# Mutating a nanobody against a dioxygenase ferredoxin

The target was the ferredoxin subunit of a naphthalene 1,2-dioxygenase system from Hyphomicrobiales: MADWVEACAVDDVEEEDVIRFDHGGRTFAVYRSPDDEFFATDGFCTHEKAHLADGLVMDDIIECPKHNGRFNYKTGQAKGAPVCVNLVTYPVKVAAGKVLIQIG

The starting binder was a nanobody of 121 residues: QVQLQESGGGLVQPGGSLRLSCAASGRILRIVAASWFRQAPGKEREFVAVAKYRSGRTFYADSVQGRFTVSRDDAKNTVYLQMNSLKPEDTAVYYCAIWELDPDNKLVLYWGQGTQVTVSA

Predicted complex (target, then binder):
């Protein structure tokens, strides 16, 4: 079943940045774009178990902190070697100053 | 292709200040971040500061927080590092680095040649 869960307050994520969100034994990355939109993916890079929240957000790109894997965090698309497997993305909405993600 | 040239390094006493410049030239498409790194003798290159172009946010290594300020002049394609309250530990070759997105959203990293900063009594 698809569940909407509160991941954070909007102010918990700085512009062009990312935070970690753990829920139900799973881990996620929650992004705030430079255009003030919110997105969510699985927390681990698909190439190695490095957490994307420790990485660097630049424009539409999240760069993994290990081995420099790069993805478009809005679509999950892997943007070249060493990564070739896309990230899973999750629907996000903002309500009453809170960022909610749909996990199921 | 982007070329980077650092300047402004030199010899300074502890407590002094220097302002480094990094001028970008050549075919510049879309810069998304500019950063400063440094390398002291016998040590690995370490992060110093970054300015993100879209958000305008800046980040600093703990060792320089409150003493160094990164800024930029987009009309001149130039990035600056203002270094205040310099310590002997800040002695290093300082490198400018620019992250650029090409039309296919591939990140390309360009490095400058480096400028020496020496802090000694």
């Amino acid at each position: 079943m698809a569940d909407w869960v509160e991941a954070c307050a909007v102010d918990d994520v700085e512009e062009e940045d990312v935070i970690r969100f753990d829920h139900g034994g799973r881990t996620f990355a929650v992004y705030r774009s430079p255009d003030d939109e919110f997105f969510a993916t699985d927390g681990f890079c698909t190439h190695e178990k490095a957490h994307l929240a420790d990485g660097l957000v630049m424009d539409d790109i999240i760069e993994c902190p290990k081995h420099n894997g790069r993805f478009n965090y809005k679509t999950g698309q892997a943007k070249g070697a060493p990564v070739c497997v896309n990230l899973v993305t999750y629907p996000v909405k903002v309500a009453a100053g809170k960022v909610l993600i749909q996990i199921g | 292709q982007v070329q980077l040239q650092e300047s402004g390094g030199g010899l300074v006493q502890p407590g002094g200040s220097l302002r480094l410049s990094c001028a970008a030239s050549g075919r510049i498409l879309r810069i998304v971040a500019a950063s400063w790194f440094r390398q002291a003798p016998g040590k690995e290159r370490e992060f110093v500061a970054v300015a993100k172009y879209r958000s305008g946010r800046t980040f600093y290594a703990d060792s320089v927080q409150g003493r160094f300020t990164v800024s930029r002049d987009d009309a001149k394609n130039t990035v600056y590092l203002q270094m205040n309250s310099l310590k002997p530990e800040d002695t290093a070759v300082y490198y400018c680095a620019i992250w650029e997105l090409d039309p296919d959203n591939k990140l390309v990293l360009y490095w400058g040649q480096g400028t020496q900063v020496t802090v000694s009594a």

Every structure and outcome here was computed, and none came from an experiment. Residues are numbered sequentially along each chain, without an antibody scheme.

The site was largely acidic. The nanobody's CDR2 lay against target residues Glu14 to Asp17 and reached Asp35 and Asp59, while Arg30 of CDR1 also paired with Asp59. Amid these charges, a target strand presented Met58 to the binder's Val32, Ala33, Trp99 and Leu107. CDR3 also met the target's Glu63 and Arg70.

## Arg30Lys/Arg54Phe

Following Arg30Lys/Arg54Phe, the complex was predicted to be less stable, and the starting design remained the parent, the best so far. Both binder arginines had formed salt bridges with target Asp59, and Arg54 had also paired with Asp35 and rested against Pro34. The variant could not be placed reliably. Phenylalanine cannot replace those salt bridges, a plausible cause, although the shorter lysine may have contributed.

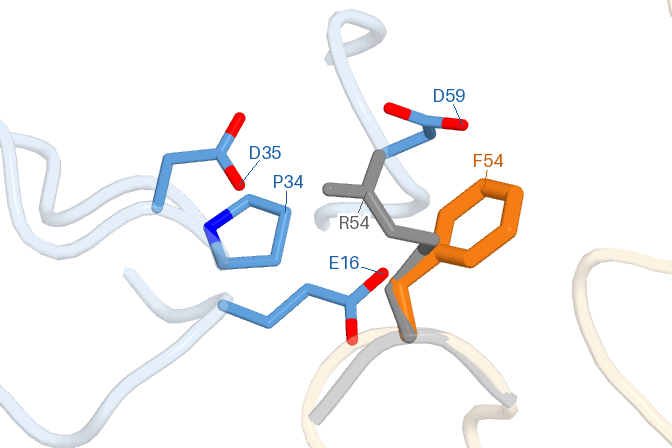
Arg54Phe overlaid on the parent's pose, with the old side chain gray, the new one orange, and target Glu16, Pro34, Asp35 and Asp59 blue. In every panel, a dashed line is a polar contact in that particular model; the text goes by what most predictions agree on, which may be fewer bonds.

## Ser55Phe/Asn105Trp

Ser55Phe/Asn105Trp came down to weaker predicted binding and was dropped. Binder Ser55 had hydrogen-bonded to target Glu16 through both backbone and side chain, whereas Asn105 only grazed target Lys79. No dependable binding mode emerged. A phenyl ring lacks the hydroxyl and may crowd this polar spot, but its effect was not separated from the tryptophan's.

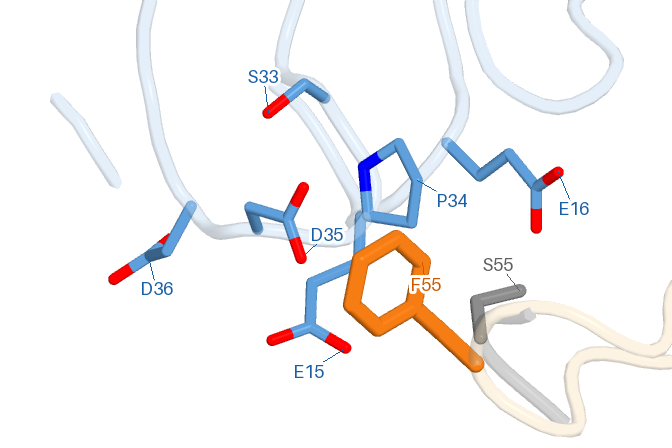
Ser55Phe overlaid on the parent's pose, near target Glu15, Glu16, Pro34 and Asp35.

## Arg57His

The Arg57His design paralleled the parent in predicted binding and was not adopted. Histidine kept the hydrogen bond to the backbone of target Glu15 but gave up the Asp17 salt bridge and the contact with Glu14. Binder Ser55 also lost its packing against Glu15. The Asp17 pairing therefore seemed dispensable.

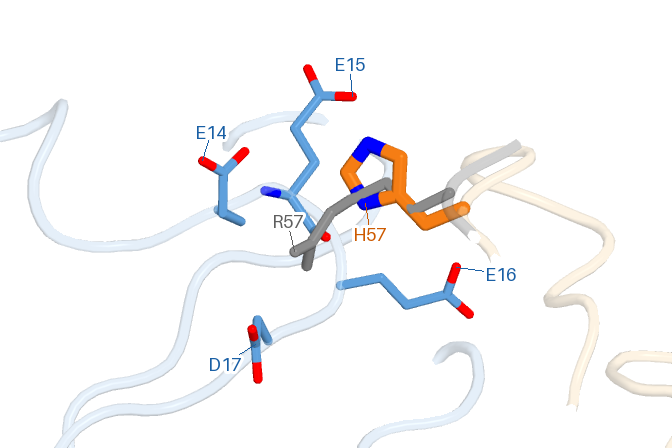
Arg57His beside target Glu14, Glu15, Glu16 and Asp17.

## Ser55Asn/Leu107Phe

With Ser55Asn/Leu107Phe, affinity was expected to decrease, so the parent stayed. Binder Leu107 had lain against target Met58 and Arg70, and the new complex was too uncertain for its contacts to be read. Asparagine is polar, but its longer amide may not reproduce serine's hydrogen bonds to target Glu16. Either mutation could have been responsible.

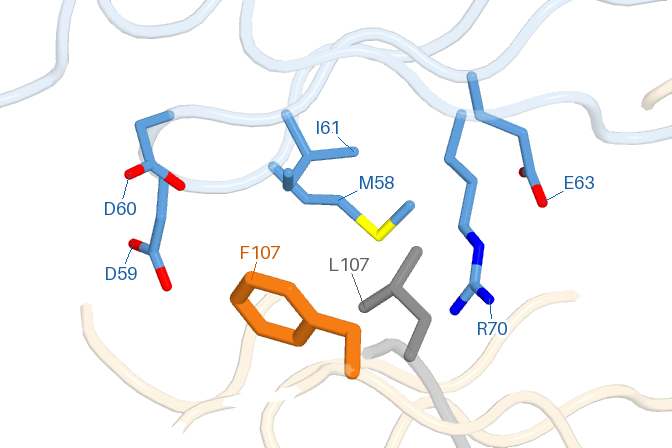
Leu107Phe among target residues including Met58, Ile61, Glu63 and Arg70.

## Trp99Tyr

The computed effect of Trp99Tyr was favorable for binding, and this design became the parent. The CDR3 tryptophan had touched target Met58 and Glu63, while tyrosine retained only Met58. The smaller ring may have fitted more comfortably, but the contacts alone did not explain the gain.

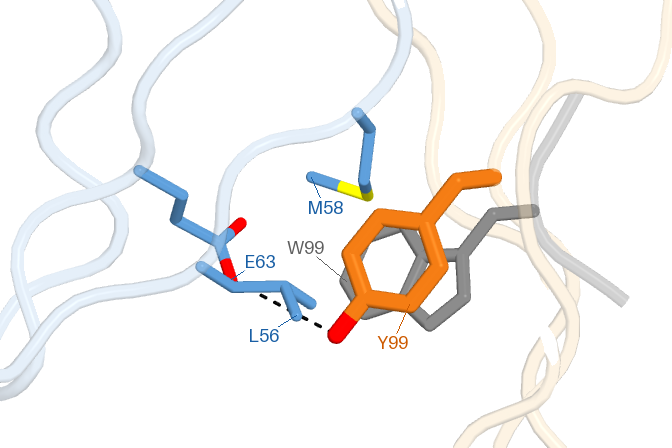
Trp99Tyr with target Leu56, Met58 and Glu63.

## Val50Phe/Arg57Lys

After Val50Phe/Arg57Lys, the modelled complex was far less stable, and the pair was discarded. In CDR2, Val50 had sat against target Leu56, and Arg57 had engaged Glu14, Glu15 and Asp17. The variant found no convincing orientation. A ring in valine's place could have pushed the surfaces apart, though the loss of arginine's broad guanidinium group might also have mattered.

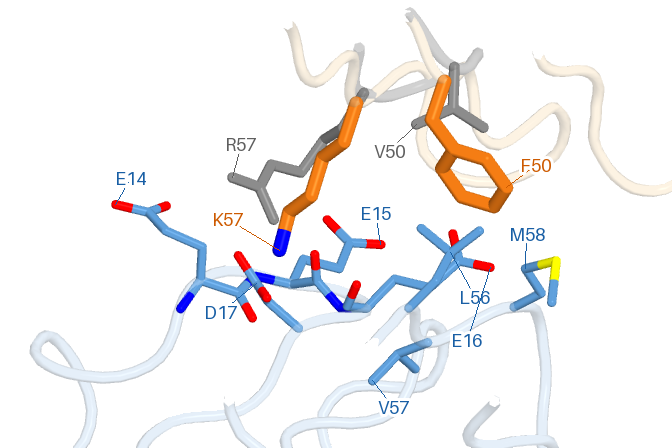
Val50Phe/Arg57Lys overlaid on the parent's pose, with target Glu14 to Asp17 and Leu56 to Met58.

## Leu107Phe

The short version for Leu107Phe alone was no predicted change, and the parent kept its leucine. Phenylalanine still met target Arg70 and added Met58 and Ile61, but a backbone hydrogen bond to Arg70 disappeared, perhaps offsetting the packing. This tolerance pointed to Ser55Asn as the likelier liability in the earlier pair, although the parent had since changed.

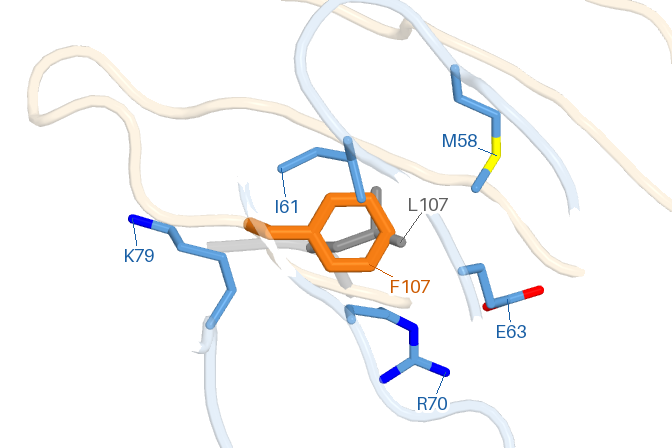
Leu107Phe with target Met58, Ile61, Glu63, Arg70 and Lys79.

## Ser55Arg/Leu109Asn

The Ser55Arg/Leu109Asn design fell far short of the parent in predicted binding and was set aside. Binder Leu109 had merely brushed target Arg70, while Ser55 was closely engaged with Glu15 and Glu16. Arginine might seem suited to those acids, but it was probably too long for the serine's place. Without a trustworthy model of the complex, a cost from Leu109Asn remained possible too.

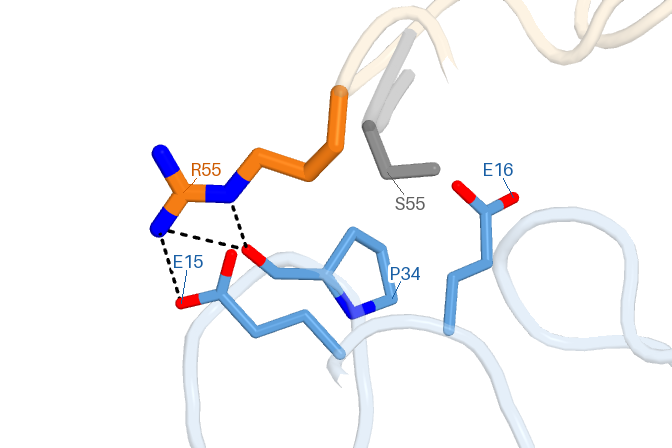
Ser55Arg near target Glu15, Glu16 and Pro34.

## Ala33Gly/Lys52Asp

With Ala33Gly/Lys52Asp, expected affinity dropped steeply, and the parent was retained. Binder Lys52 had donated hydrogen bonds to the backbone of target Glu16 and Val57, and Ala33 had touched Met58. No reliable arrangement replaced these contacts. Aspartate cannot donate those bonds and brings negative charge to an acidic surface, while glycine removes the packing methyl group, so both could have hurt.

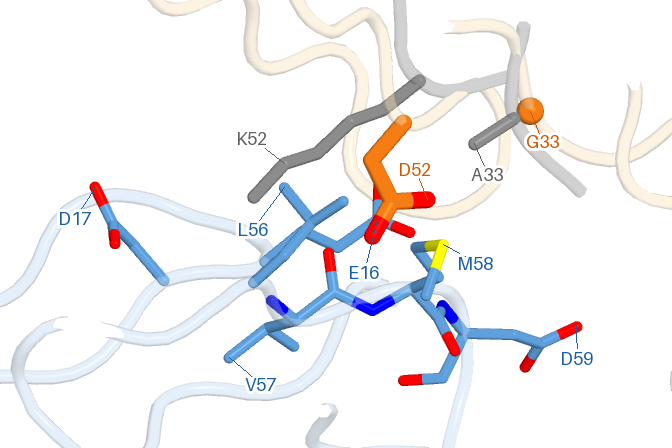
Ala33Gly/Lys52Asp overlaid on the parent's pose, with target Glu16, Asp17 and Leu56 to Asp59.

## Arg57Lys/Lys106Trp

Arg57Lys/Lys106Trp had a favorable predicted effect on binding, and both mutations were carried forward. Binder Lys57 formed a salt bridge with target Glu14 in place of Asp17, and still touched Glu15, though without the hydrogen bond. In CDR3, Lys106 had lacked a steady partner, whereas Trp106 lay against target Lys79. Binder Asp104 gained a backbone hydrogen bond to Lys79, and Leu101 reached Ile61.

Exchanging a positive charge for an aromatic face beside a target lysine plausibly helped, though neither mutation was isolated. The result also made Val50Phe the stronger suspect in the earlier Arg57Lys pair.

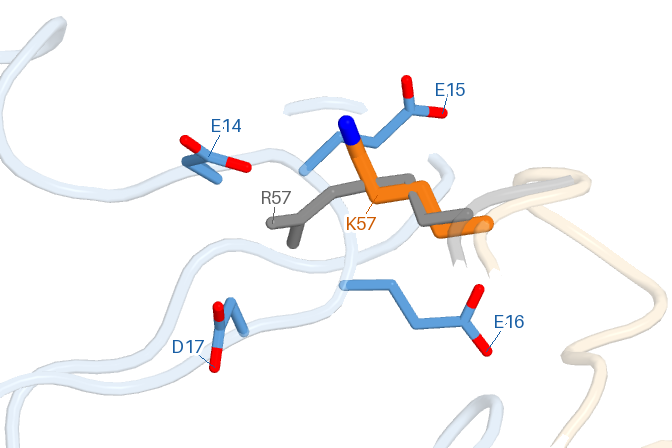
Arg57Lys beside target Glu14, Glu15, Glu16 and Asp17.

## Val32Leu/Leu107Val

Following Val32Leu/Leu107Val, the complex was computed to be more stable, making this the parent. Binder Leu32 kept valine's contact with target Asp59, and Val107 added Ile61 while holding Arg70. Binder Tyr99 now touched Leu56 and Glu63 and hydrogen-bonded to the latter. Meanwhile, binder Leu101 left Asp59 and Ile61, and Asp104 lost its bond to Lys79. CDR3 appeared to have resettled, but either mutation could have prompted that.

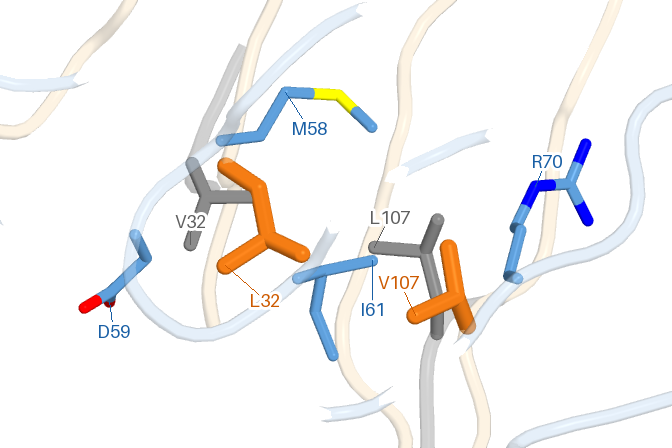
Val32Leu/Leu107Val with target Met58, Asp59, Ile61 and Arg70.

## Arg30Trp/Ala33Thr

The Arg30Trp/Ala33Thr design underperformed the parent in modelled binding and was dropped. Tryptophan forfeited the salt bridge to target Asp59 and found no lasting contact. Binder Thr33 stayed on target Met58, joined by Leu32, while Ser55 lost its packing on Glu15. The missing charge pair was the simplest explanation, although threonine's extra bulk could have shared the blame.

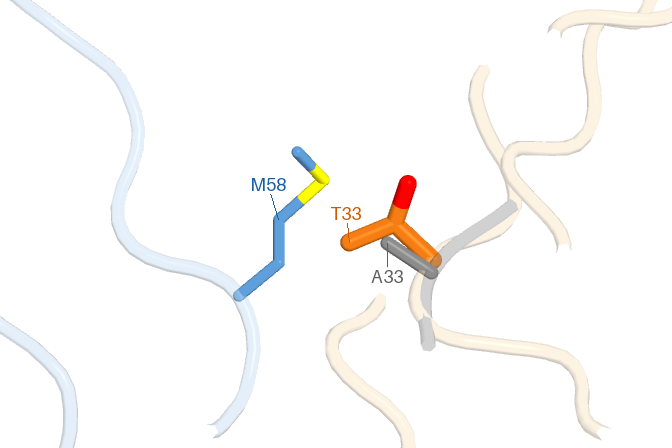
Ala33Thr beside target Met58.

## Ser55Thr/Trp106Phe

Ser55Thr/Trp106Phe amounted to about the same predicted binding, so the parent stood. Binder Thr55 preserved both hydrogen bonds to target Glu16 and added contact with Pro34. Phe106 covered target Lys79 and Gly80 as tryptophan had. Both substitutions apparently conserved the useful chemistry, though opposing effects might have cancelled.

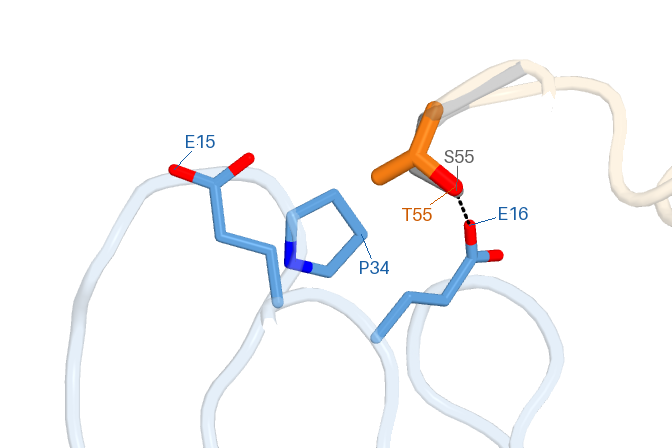
Ser55Thr with target Glu15, Glu16 and Pro34.

## Ser55Thr/Asn105Gly

With Ser55Thr/Asn105Gly, affinity was predicted to increase, and the design became the parent. Binder Thr55 again bonded to target Glu16 and touched Pro34, but no longer Glu15. Binder Lys57 exchanged packing on Glu15 for a hydrogen bond to its backbone. Gly105 lost asparagine's backbone bond to target Lys79 and only skimmed that residue, so the contacts gave no clear reason for the gain. Glycine may have eased the CDR3 turn, but it was never tested alone.

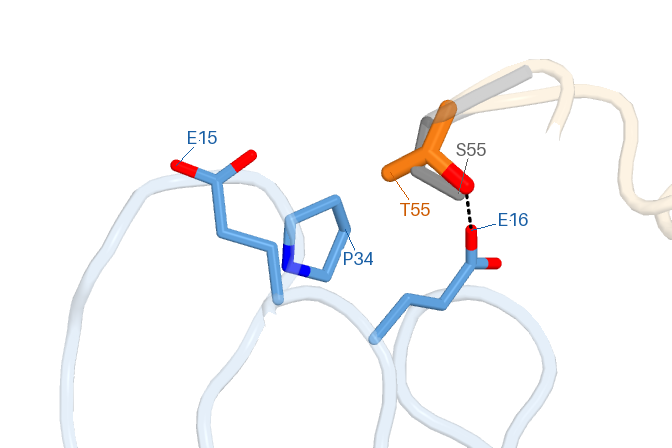
Ser55Thr beside target Glu15, Glu16 and Pro34.

## Leu109Tyr

The modelled effect of Leu109Tyr was unfavorable for binding, and leucine stayed. It had scarcely reached target Arg70, whereas tyrosine packed there and hydrogen-bonded to both Arg70 and Glu63. Binder Leu101 also regained target Ile61. These added contacts did not account for the decline; perhaps the new bonds failed to repay the cost of stripping water from charged groups.

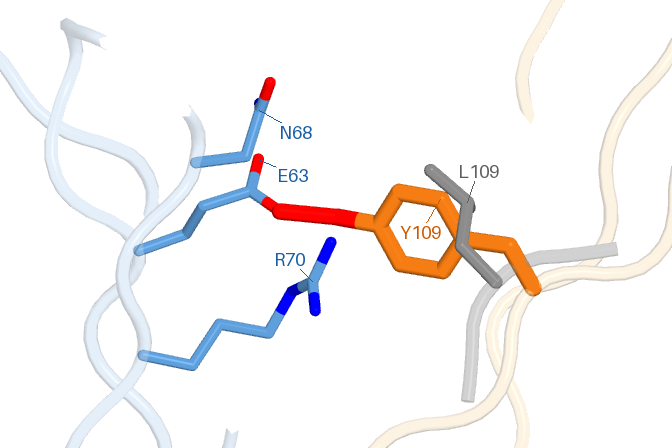
Leu109Tyr with target Glu63, Asn68 and Arg70.

## Tyr99Arg/Gly105Arg

After Tyr99Arg/Gly105Arg, the predicted complex was far less stable, and neither mutation was kept. Binder Arg99 replaced tyrosine's hydrogen bond to target Glu63 with a salt bridge, but sat close to target Arg70. Binder Arg105 made a backbone hydrogen bond to target Lys79 while bringing like charge beside it. Binder Lys57 and Val107 also lost hydrogen bonds to the backbones of Glu15 and Lys79, respectively. Repulsion at either arginine could have outweighed the new bonds.

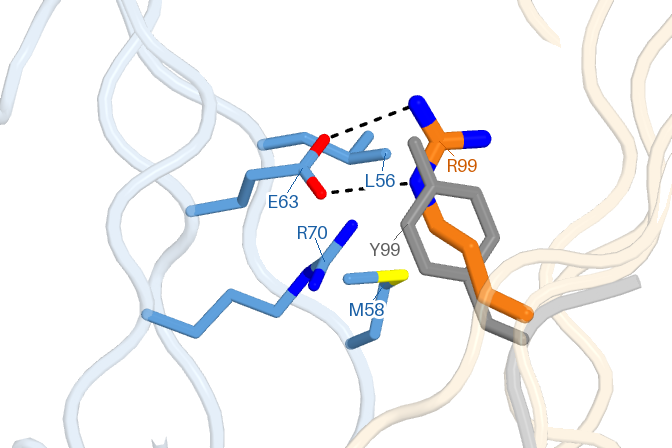
Tyr99Arg with target Leu56, Met58, Glu63 and Arg70.

## Ala33Ile/Gly105Asp

In short, Ala33Ile/Gly105Asp gave worse predicted binding, leaving the parent in place. Binder Ile33 met target Met58 as alanine had, and Asp105, like glycine, hardly touched target Lys79, forming no salt bridge. The contacts left the loss unexplained, though crowding at 33 or reduced backbone freedom at 105 would fit.

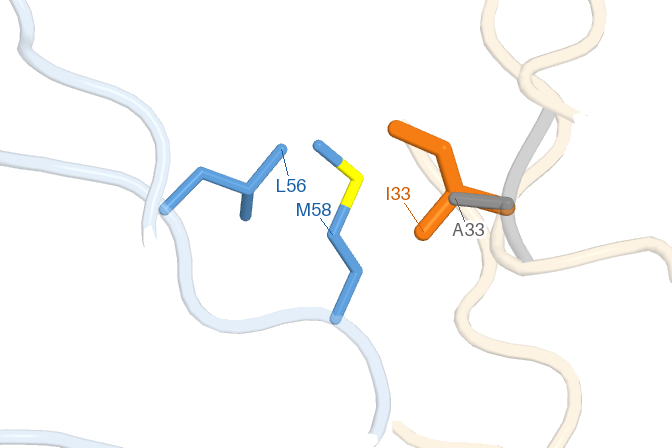
Ala33Ile beside target Leu56 and Met58.

## Arg54Thr/Tyr99Leu

The Arg54Thr/Tyr99Leu design trailed the parent by a wide margin in computed binding and was discarded. Binder Thr54 still touched target Pro34 and Asp59, but the salt bridges to Asp35 and Asp59 were gone. Binder Leu99 kept Met58 and reached Arg70 while losing Glu63. CDR2 gained some packing on target Leu56 and Glu15, which apparently could not make up for the polar interactions lost across the two positions.

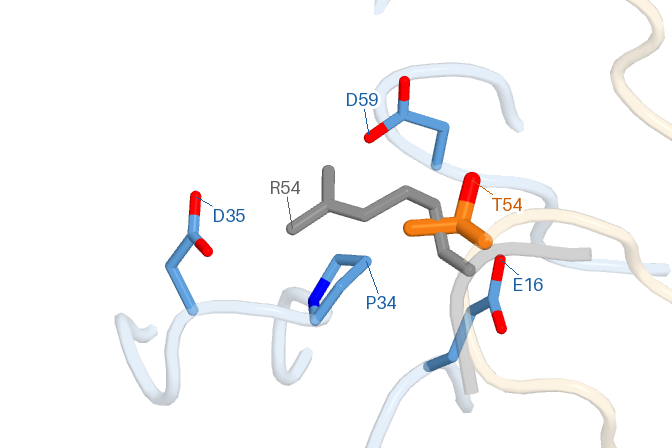
Arg54Thr with target Glu16, Pro34, Asp35 and Asp59.

## The best design and what the target favored

The best design carried Val32Leu/Ser55Thr/Arg57Lys/Trp99Tyr/Asn105Gly/Lys106Trp/Leu107Val. It was predicted to bind far better than the starting nanobody, with a confidently modelled interface.

Its sequence was: QVQLQESGGGLVQPGGSLRLSCAASGRILRILAASWFRQAPGKEREFVAVAKYRTGKTFYADSVQGRFTVSRDDAKNTVYLQMNSLKPEDTAVYYCAIYELDPDGWVVLYWGQGTQVTVSA

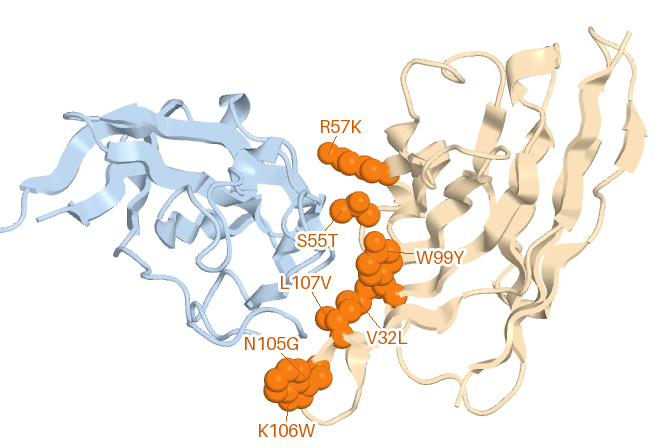
The final complex, with the target pale blue, the binder pale orange and the side chains that differ from the start as orange spheres.

The predictions favored positive binder side chains along the acidic part of the site: Arg30 at target Asp59, Arg54 at Asp35 and Asp59, and Lys52 at the backbone of Glu16 and Val57. Every design that replaced one of them fared worse, although each carried a second mutation. Position 57 was more forgiving, accepting arginine, histidine or lysine. Position 55 seemed to need a small hydroxyl side chain, serine or threonine, for target Glu16; designs with phenylalanine, asparagine or arginine there all lost ground.

Over the target's Leu56, Met58 and Ile61, the models favored modest aliphatic residues, namely the binder's Leu32, Ala33, Val50 and Val107. Tyr99, the only improvement isolated by a single mutation, ultimately combined a ring against Met58 with a hydrogen bond to Glu63. Near target Lys79 and Gly80, the preferred arrangement was an aromatic residue at binder position 106 with glycine before it.

The predictions argued against extra bulk at binder positions 33 and 50, an acid at 52, tyrosine at 109, and positive charge near the target's Arg70 and Lys79. They favored matching charge and size to each local patch, since additional contacts alone did not reliably improve predicted binding.